Side-chain substitutions in a nanobody directed at a RelE/ParE family toxin

A helical protein surface that mixes charged and nonpolar side chains poses a double problem: a binder must cover the nonpolar parts without stripping water from charges it cannot then pair. Such a surface is the site here, on a Rhodobacterales type II toxin-antitoxin system toxin of the RelE/ParE family, possibly one domain of it. All structures, and all gains, losses and ties in binding, are computational estimates rather than measurements.

Target: MPHLRLTRAARTDLREIYAYTYVEWGEQQADSYLDGLEQAMDRVAKGSATIRPLQSKHPNMLKLKQGRHLIVLRETGDDQILVVRVLHERMDIDAHLGGQ

Starting nanobody: EVQLVESGGGLVEAGGSLRLSCVASGLPIDFFVMAWFRQVPGQEREFVSHIGTGDDSTYYADSVKGRFTISRDNAKNAMYLQMNELKPDDTAVYYCAARPGYQGRPSGDEPPAFWGQGTQVTVSS

Folding the sequences together gives this model.
């Protein structure tokens, strides 16, 4: 079964999403929204999520939409999945994947 | 309820050192950009330093670069400002502050969402 890991940048993305949501809508909404993102990643790890190719200049990237964010993924071999970034749906994806 | 509580201020001679602490409750500080600001009476609050989310990237105002060091201890939910080579111009009330980090959006000038009550630093000549 695939194992899922997050880059340092993706962990930072999740923290920043939480903090923004916390300030805008409070702790309960921030907890719920982050839990939704984590559950979506868990479904990817279990093979039960629908992931699609990401149209980008970076080859072999995949995406999963959850709420207002895209979970950007890459398969790395040996049944491993790497969450590369978690980006708002309106972001310029290629601009934010440059250091990945 | 979010509270940011500064401590460690005081009176020090020019050239001396102080270490400020900011202890947070009600928020996990490693999820926020944590910052220090300072204010002289009758003036606007001035940015001093911040430490970012993730890789703990740091940024300093030009007036304090090389003399001040910001750090964070997530286990204690605390942020620190080590102030060395203090000058009379560093005299101010120092504030701990927190804001969300940049998530791929231009956010540069948003004010902090949470503020502490401040701690006085006085540098004598």
């Amino acid at each position: 079964m695939p194992h899922l890991r997050l880059t340092r940048a993706a962990r930072t993305d999740l923290r920043e999403i939480y903090a923004y949501t916390y300030v805008e809508w409070g702790e309960q909404q921030a907890d719920s929204y982050l839990d939704g993102l984590e559950q979506a990643m868990d479904r990817v790890a279990k093979g039960s999520a629908t992931i699609r190719p990401l149209q980008s200049k970076h080859p072999n990237m995949l995406k999963l939409k959850q709420g207002r964010h895209l979970i950007v993924l890459r398969e790395t071999g040996d049944d491993q999945i790497l969450v590369v970034r978690v980006l708002h749906e309106r972001m310029d994806i290629d601009a934010h994947l440059g250091g990945q | 309820e979010v509270q940011l509580v500064e401590s460690g201020g005081g009176l020090v001679e020019a050239g001396g050192s102080l270490r400020l602490s900011c202890v947070a409750s009600g928020l996990p500080i490693d999820f926020f950009v944590m910052a220090w600001f300072r204010q002289v009476p009758g003036q606007e609050r001035e940015f001093v330093s911040h430490i970012g989310t993730g890789d703990d990237s740091t940024y300093y105002a030009d007036s304090v670069k090389g003399r001040f060091t910001i750090s964070r201890d997530n286990a204690k939910n605390a942020m620190y400002l080590q102030m060395n080579e203090l000058k009379p111009d560093d005299t101010a009330v120092y504030y701990c502050a927190a804001r969300p980090g940049y998530q791929g959006r231009p956010s540069g000038d948003e004010p902090p969402a949470f503020w502490g009550q401040g701690t006085q630093v006085t540098v004598s000549s």

Residues are numbered sequentially along each chain, without an antibody numbering scheme. The starting model places the nanobody's three binding loops, CDR1 to CDR3, along the target helix that includes Thr12 through Val23. Each mutant is made from the current lead and compared with it, and every substitution is in the binder.

With Leu27 to Ile in CDR1, the binder is predicted to be tighter than the starting design. The leucine has no steady contact with the target, whereas the isoleucine rests against target Tyr22. The isomers differ only in where they branch, so shape probably accounts for the better fit to the ring. This mutant becomes the current lead.

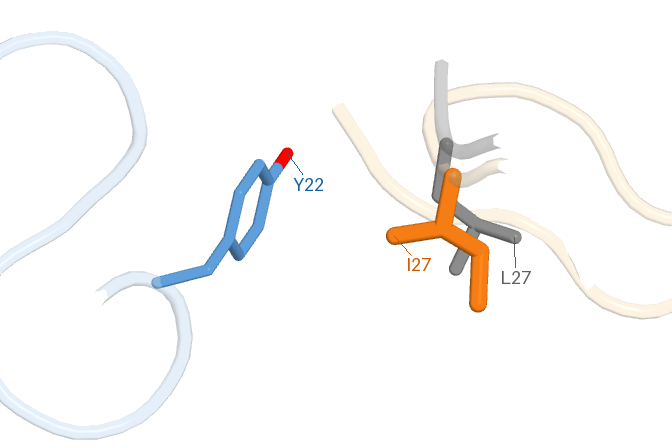
Leu27 to Ile beside target Tyr22, with the old side chain gray, the new one orange and target residues blue. Each close-up shows one of several predicted models, with close polar atoms joined by dashes; the text counts only contacts that most of the models share.

Combining Phe31 to Tyr in CDR1 with Tyr102 to Val and Pro106 to Ser in CDR3 yields a binder predicted to grip the target more firmly. Either ring at position 31 lies against target Arg15 and Tyr18, position 102 still only grazes target Glu16, and position 106 makes no steady contact. The contacts neither explain the gain nor single out a substitution, and all three are carried forward.

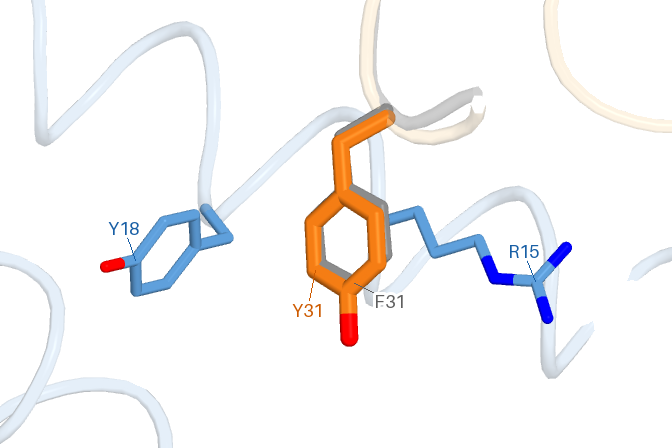
Phe31 to Tyr with target Arg15 and Tyr18.

If Gly101 to Tyr and Val102 to Tyr are made together in CDR3, predicted binding goes down. Where both positions only brushed target Glu16, Tyr101 now leans on it and Tyr102 reaches target Tyr20 and His88. However, binder Gly26 and Gln103 lose their backbone hydrogen bonds to target Tyr22 and Glu16, respectively, and binder Thr53 leaves target Thr12. The added bulk may shift the whole binder, and the pair is dropped.

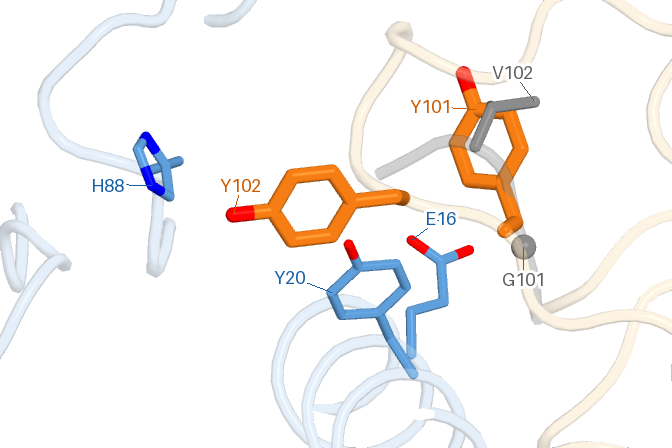
Gly101 to Tyr and Val102 to Tyr with target Glu16, Tyr20 and His88.

In predicted binding, the Gly54 to Met mutant in CDR2 is severely impaired. The glycine only skims target Thr12. Methionine settles onto that residue, but neighbouring binder Thr53 loses its hold on both Thr12 and target Glu16. A side chain here appears to prop the loop away from the helix, so the glycine stays.

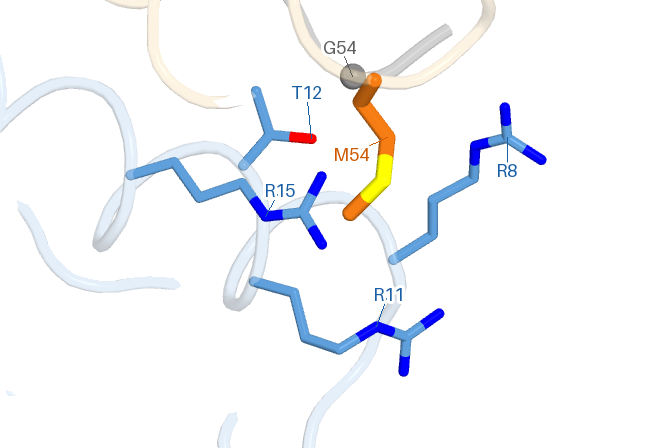
Gly54 to Met with target Arg8, Arg11, Thr12 and Arg15.

Against the target, Ile27 to Leu and Tyr31 to Met in CDR1, with Ala113 to Thr in CDR3, make for a much worse predicted binder. Leu27 largely gives up target Tyr22, although Met31 still meets target Arg15 and Tyr18 and Thr113 still covers target Val23. Binder Asp30 loses its salt bridge to Arg15, and binder Thr53 separates from target Thr12 and Glu16. Reversing the earlier gain at position 27 probably contributes, but the shares cannot be separated, and none of the three is kept.

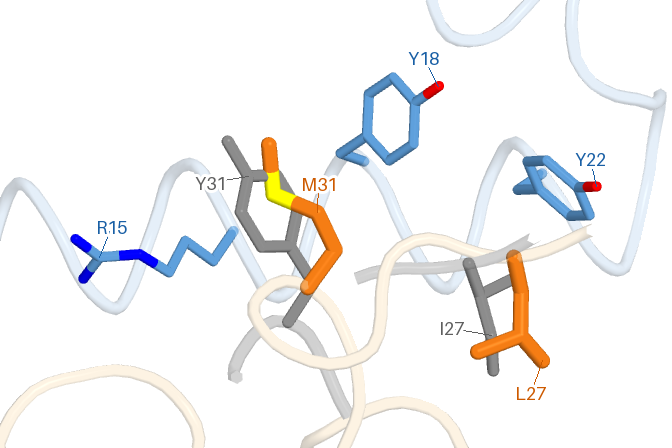
Ile27 to Leu and Tyr31 to Met with target Arg15, Tyr18 and Tyr22.

The Tyr31 to His mutant is predicted to be on par with the current lead. Histidine sits against target Arg15 and Tyr18 as tyrosine does, and binder Pro28 gains contact with Tyr18. A smaller flat ring thus seems to serve about equally well. The lead retains Tyr31.

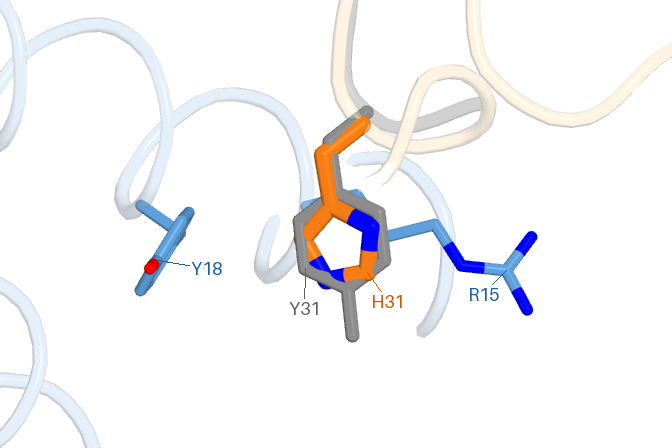
Tyr31 to His with target Arg15 and Tyr18.

Pairing Gly26 to Lys in CDR1 with Gly52 to Ser in CDR2 yields a firmer predicted grip. Position 26 trades its backbone hydrogen bond to target Tyr22 for a glancing touch, position 52 has no steady target contact either way, and binder Gln103 loses its backbone hydrogen bond to target Glu16. These contacts do not account for the gain, though replacing glycines might stiffen the loops. Both substitutions enter the current lead.

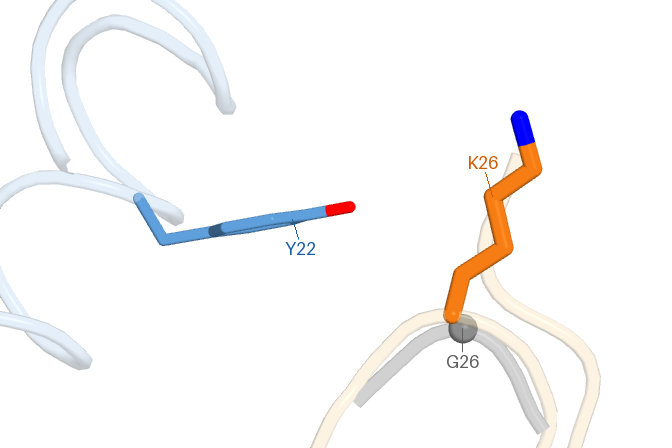
Gly26 to Lys beside target Tyr22.

If Lys26 to Arg and Phe32 to Tyr in CDR1 are joined by Gly54 to Ile, modelled binding falls sharply. Arg26 only brushes target Tyr22 and Glu27, and Tyr32 covers target Ala19 as the phenylalanine does. Ile54 takes over target Thr12 from binder Thr53, and new hydrogen bonds from Thr53 and the binder's Gln103 backbone to target Glu16 do not compensate. The resemblance to the Met54 mutant casts suspicion on position 54, without proving it responsible. The set is discarded.

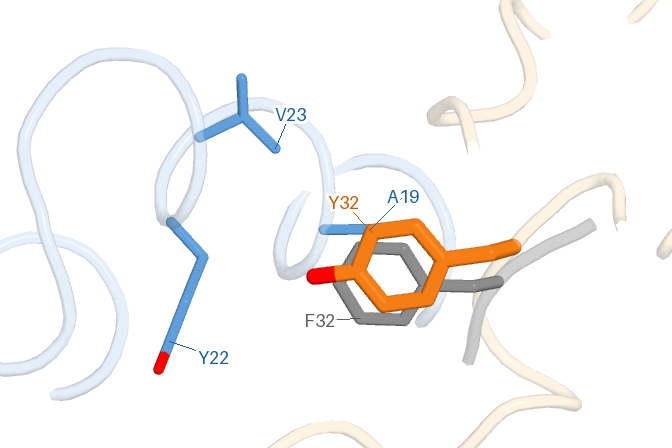
Phe32 to Tyr with target Ala19, Tyr22 and Val23.

As for predicted binding, the mutant carrying Gly54 to Arg and, in CDR3, Gly104 to Ser is impaired. Unlike the glycine, Arg54 engages the target extensively, lying on Thr12, hydrogen bonding to the Ala9 backbone and forming salt bridges with Asp13 and Glu16. Position 104 merely moves its light touch from target His96 to Met91. However, Arg54 approaches the like charge of target Arg85, and binder Thr53 keeps no snug contact with Thr12 or Glu16, despite a new hydrogen bond to the latter. These costs may outweigh the salt bridges, and the lead is unchanged.

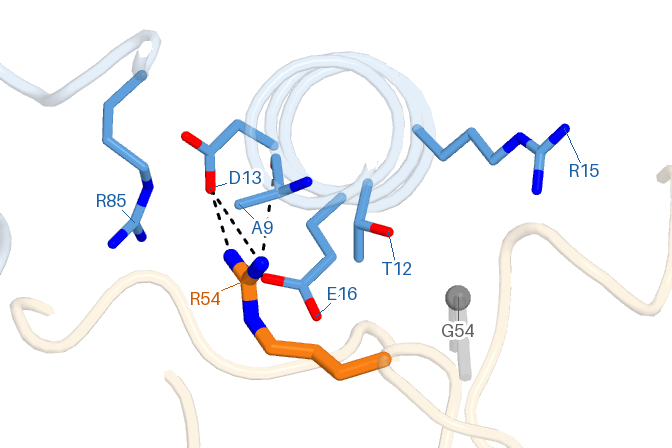
Gly54 to Arg with target Ala9, Thr12, Asp13, Arg15, Glu16 and Arg85.

Together, Tyr31 to Leu and the CDR3 substitution Gln103 to Gly make for a far worse predicted binder. In the current lead, Tyr31 lies against target Arg15 and Tyr18, while Gln103 now touches and hydrogen bonds to target Asp13. The mutant has no reliable modelled placement on the target. Losing either the ring or the amide could be responsible, and both are retained.

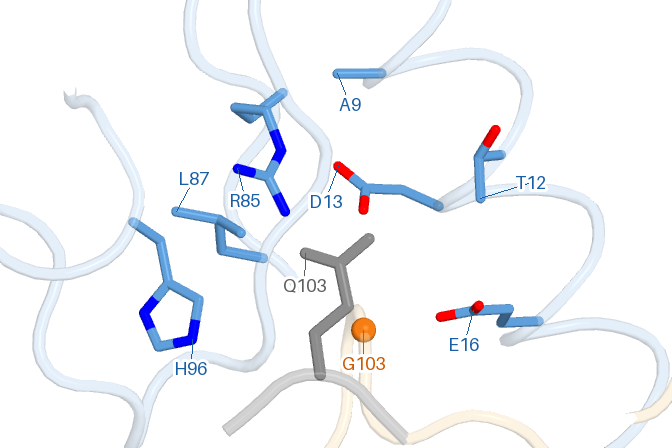
Gln103 to Gly with target Ala9, Thr12, Asp13, Glu16, Arg85, Leu87 and His96.

With Tyr31 to Glu alone, the binder is expected to be much looser than the current lead. Glutamate might seem a natural partner for target Arg15, yet no dependable bound arrangement emerges. Given the tolerance for histidine, the likely need is a flat face against Arg15 and target Tyr18, which a flexible, strongly hydrated acid cannot offer. The substitution is rejected.

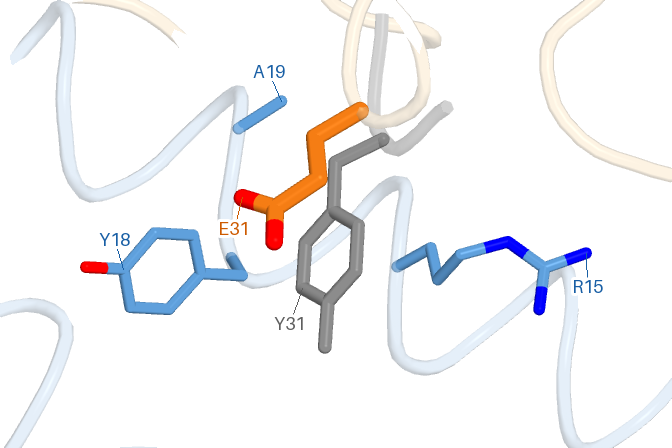
Tyr31 to Glu with target Arg15, Tyr18 and Ala19.

Val102 to Lys yields a binder predicted to grip the target about as firmly as the current lead. Like valine, the lysine only grazes target Glu16, and it forms no salt bridge. The side chain probably faces mostly solvent, where its charge matters little. Val102 remains.

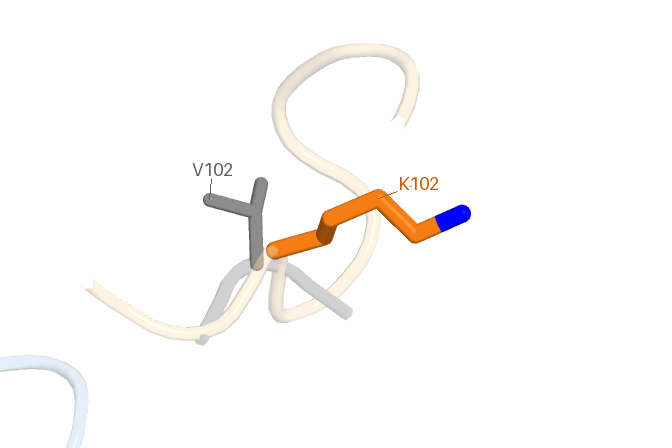
Val102 to Lys, with no target residue close enough to be drawn.

If Tyr31 to Glu is combined with Gly104 to Leu, predicted binding drops steeply. The ring against target Arg15 and Tyr18 is removed, as is the glycine that skims target His96, and the binder cannot be placed with confidence. Glu31 does this by itself, so the result shows only that Leu104 offers no rescue. Neither is adopted.

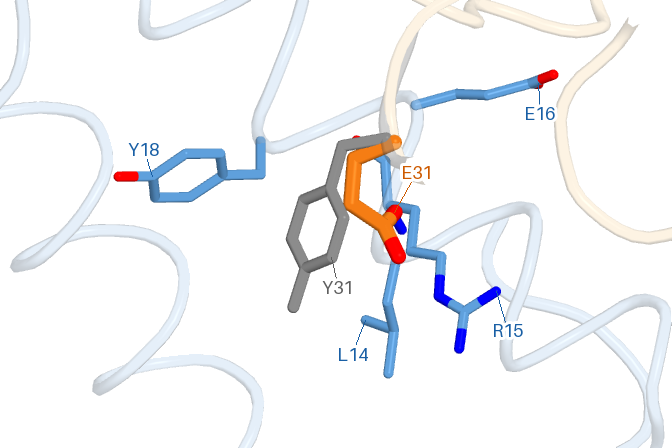
Tyr31 to Glu, laid onto the earlier design's pose, with target Leu14, Arg15, Glu16 and Tyr18.

Computed binding for the mutant with Asp30 to Glu and Phe32 to Leu in CDR1, plus Gly54 to Tyr, is badly impaired. Glu30 lies along target Arg15, which Asp30 only brushes in this lead, and Tyr54 spreads over target Arg8, Ala9 and Thr12. Meanwhile, Leu32 scarcely reaches target Ala19, and Phe114 in the binder's CDR3 leaves target Tyr22. Binder Thr53 again loses Thr12 while gaining a hydrogen bond to target Glu16. Bulk at position 54 and the missing ring at 32 are both plausible causes, and the lead stands.

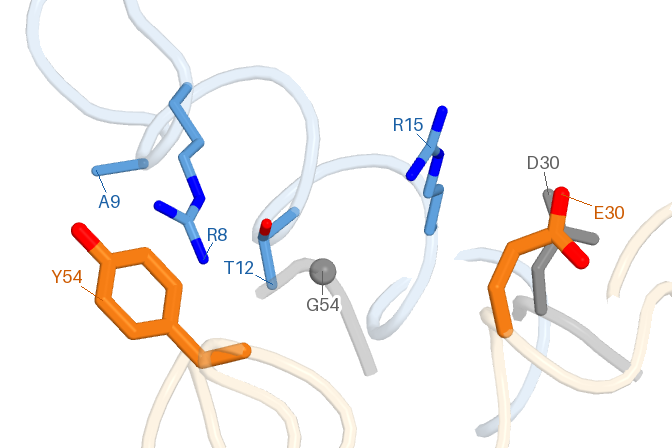
Gly54 to Tyr and Asp30 to Glu with target Arg8, Ala9, Thr12 and Arg15.

Against the target, Asp30 to Glu with Pro100 to Ile in CDR3 makes for a much poorer binder in the prediction. Glu30 forms a salt bridge with target Arg15, and the backbone of binder Lys26 hydrogen bonds to target Tyr22. Ile100 keeps the proline's contacts with target Tyr20 and Val23 but loses Ala19, and binder Thr53 parts from target Thr12 and Glu16. Proline's compact ring may help seat the loop, although this pair does not isolate its role. Both substitutions are set aside.

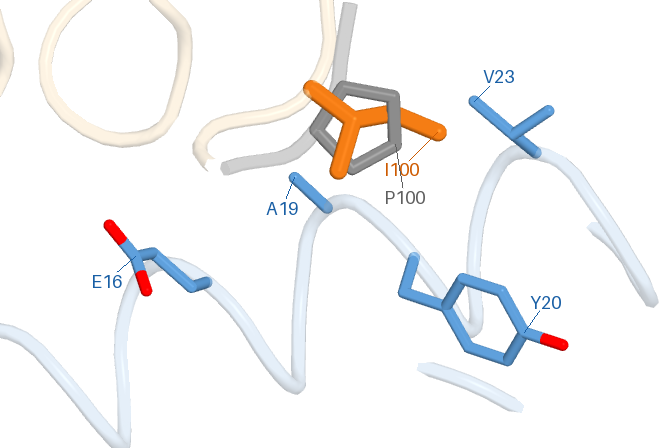
Pro100 to Ile with target Glu16, Ala19, Tyr20 and Val23.

With Gly54 to Asp and Gly101 to Lys, the binder is predicted to be looser than the current lead. Light touches become fuller contacts, Asp54 with target Thr12 and Lys101 with target Glu16, but neither forms a salt bridge. Binder Val102 reaches target Tyr20, and binder Thr53 and Gln103 hydrogen bond to Glu16 and the target's His88 backbone, respectively. Yet Thr53 loses Thr12 and binder Pro100 loses target Ala19, suggesting a poorer seat on the helix. Both glycines are kept.

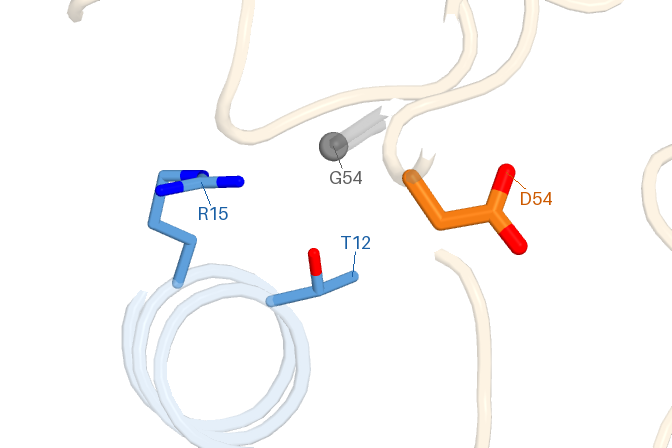
Gly54 to Asp with target Thr12 and Arg15.

Tyr31 to Gln together with Thr53 to His in CDR2 yields a far weaker predicted grip. In the current lead, Tyr31 meets target Arg15 and Tyr18, and Thr53 nestles among target Thr12, Arg15 and Glu16. No trustworthy complex is obtained for the mutant. Glutamine lacks a ring and histidine may be too large for the threonine's place, but their effects cannot be told apart. The pair is not taken up.

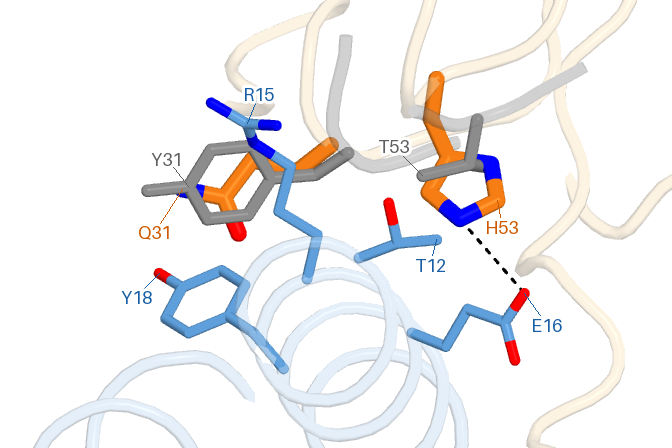
Thr53 to His and Tyr31 to Gln with target Thr12, Arg15, Glu16 and Tyr18.

The best design overall is the lead established by Gly26 to Lys and Gly52 to Ser, which also carries Leu27 to Ile, Phe31 to Tyr, Tyr102 to Val and Pro106 to Ser. It is predicted to bind far better than the starting nanobody, with moderate confidence in the modelled interface.

Final nanobody: EVQLVESGGGLVEAGGSLRLSCVASKIPIDYFVMAWFRQVPGQEREFVSHISTGDDSTYYADSVKGRFTISRDNAKNAMYLQMNELKPDDTAVYYCAARPGVQGRSSGDEPPAFWGQGTQVTVSS

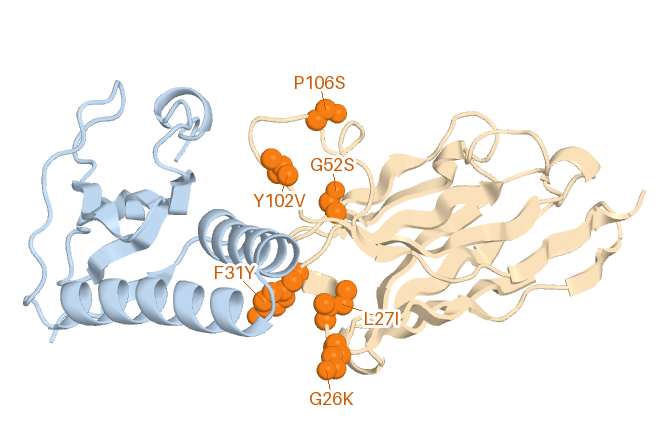
The final complex, with the target pale blue, the binder pale orange and side chains that differ from the start as orange spheres.

For this target, the predictions favor a close, largely nonpolar fit along the helix. They prefer a ring at binder position 31, either tyrosine or histidine, against target Arg15 and Tyr18, and isoleucine over leucine at 27, where it joins framework Val2 and Phe114 around target Tyr22. Binder Phe32, Pro100, Ala113 and Phe114 supply nonpolar cover for target Ala19, Tyr20 and Val23. Toward the polar end, the favored design sets the small binder Thr53 against target Thr12, Arg15 and Glu16, and the amide of binder Gln103 beside target Asp13. Of these residues, only those at 27 and 31 are tested singly, so the evidence for the rest is weaker.

The predictions argue against removing the ring at binder position 31 and against replacing binder Gly54, where every side chain tried takes target Thr12 away from Thr53. More tentatively, they disfavor bulk at binder position 101, while 102 accepts valine or lysine. Added salt bridges and hydrogen bonds bring no predicted benefit in mutants that also loosen the fit of binder Thr53 against the helix.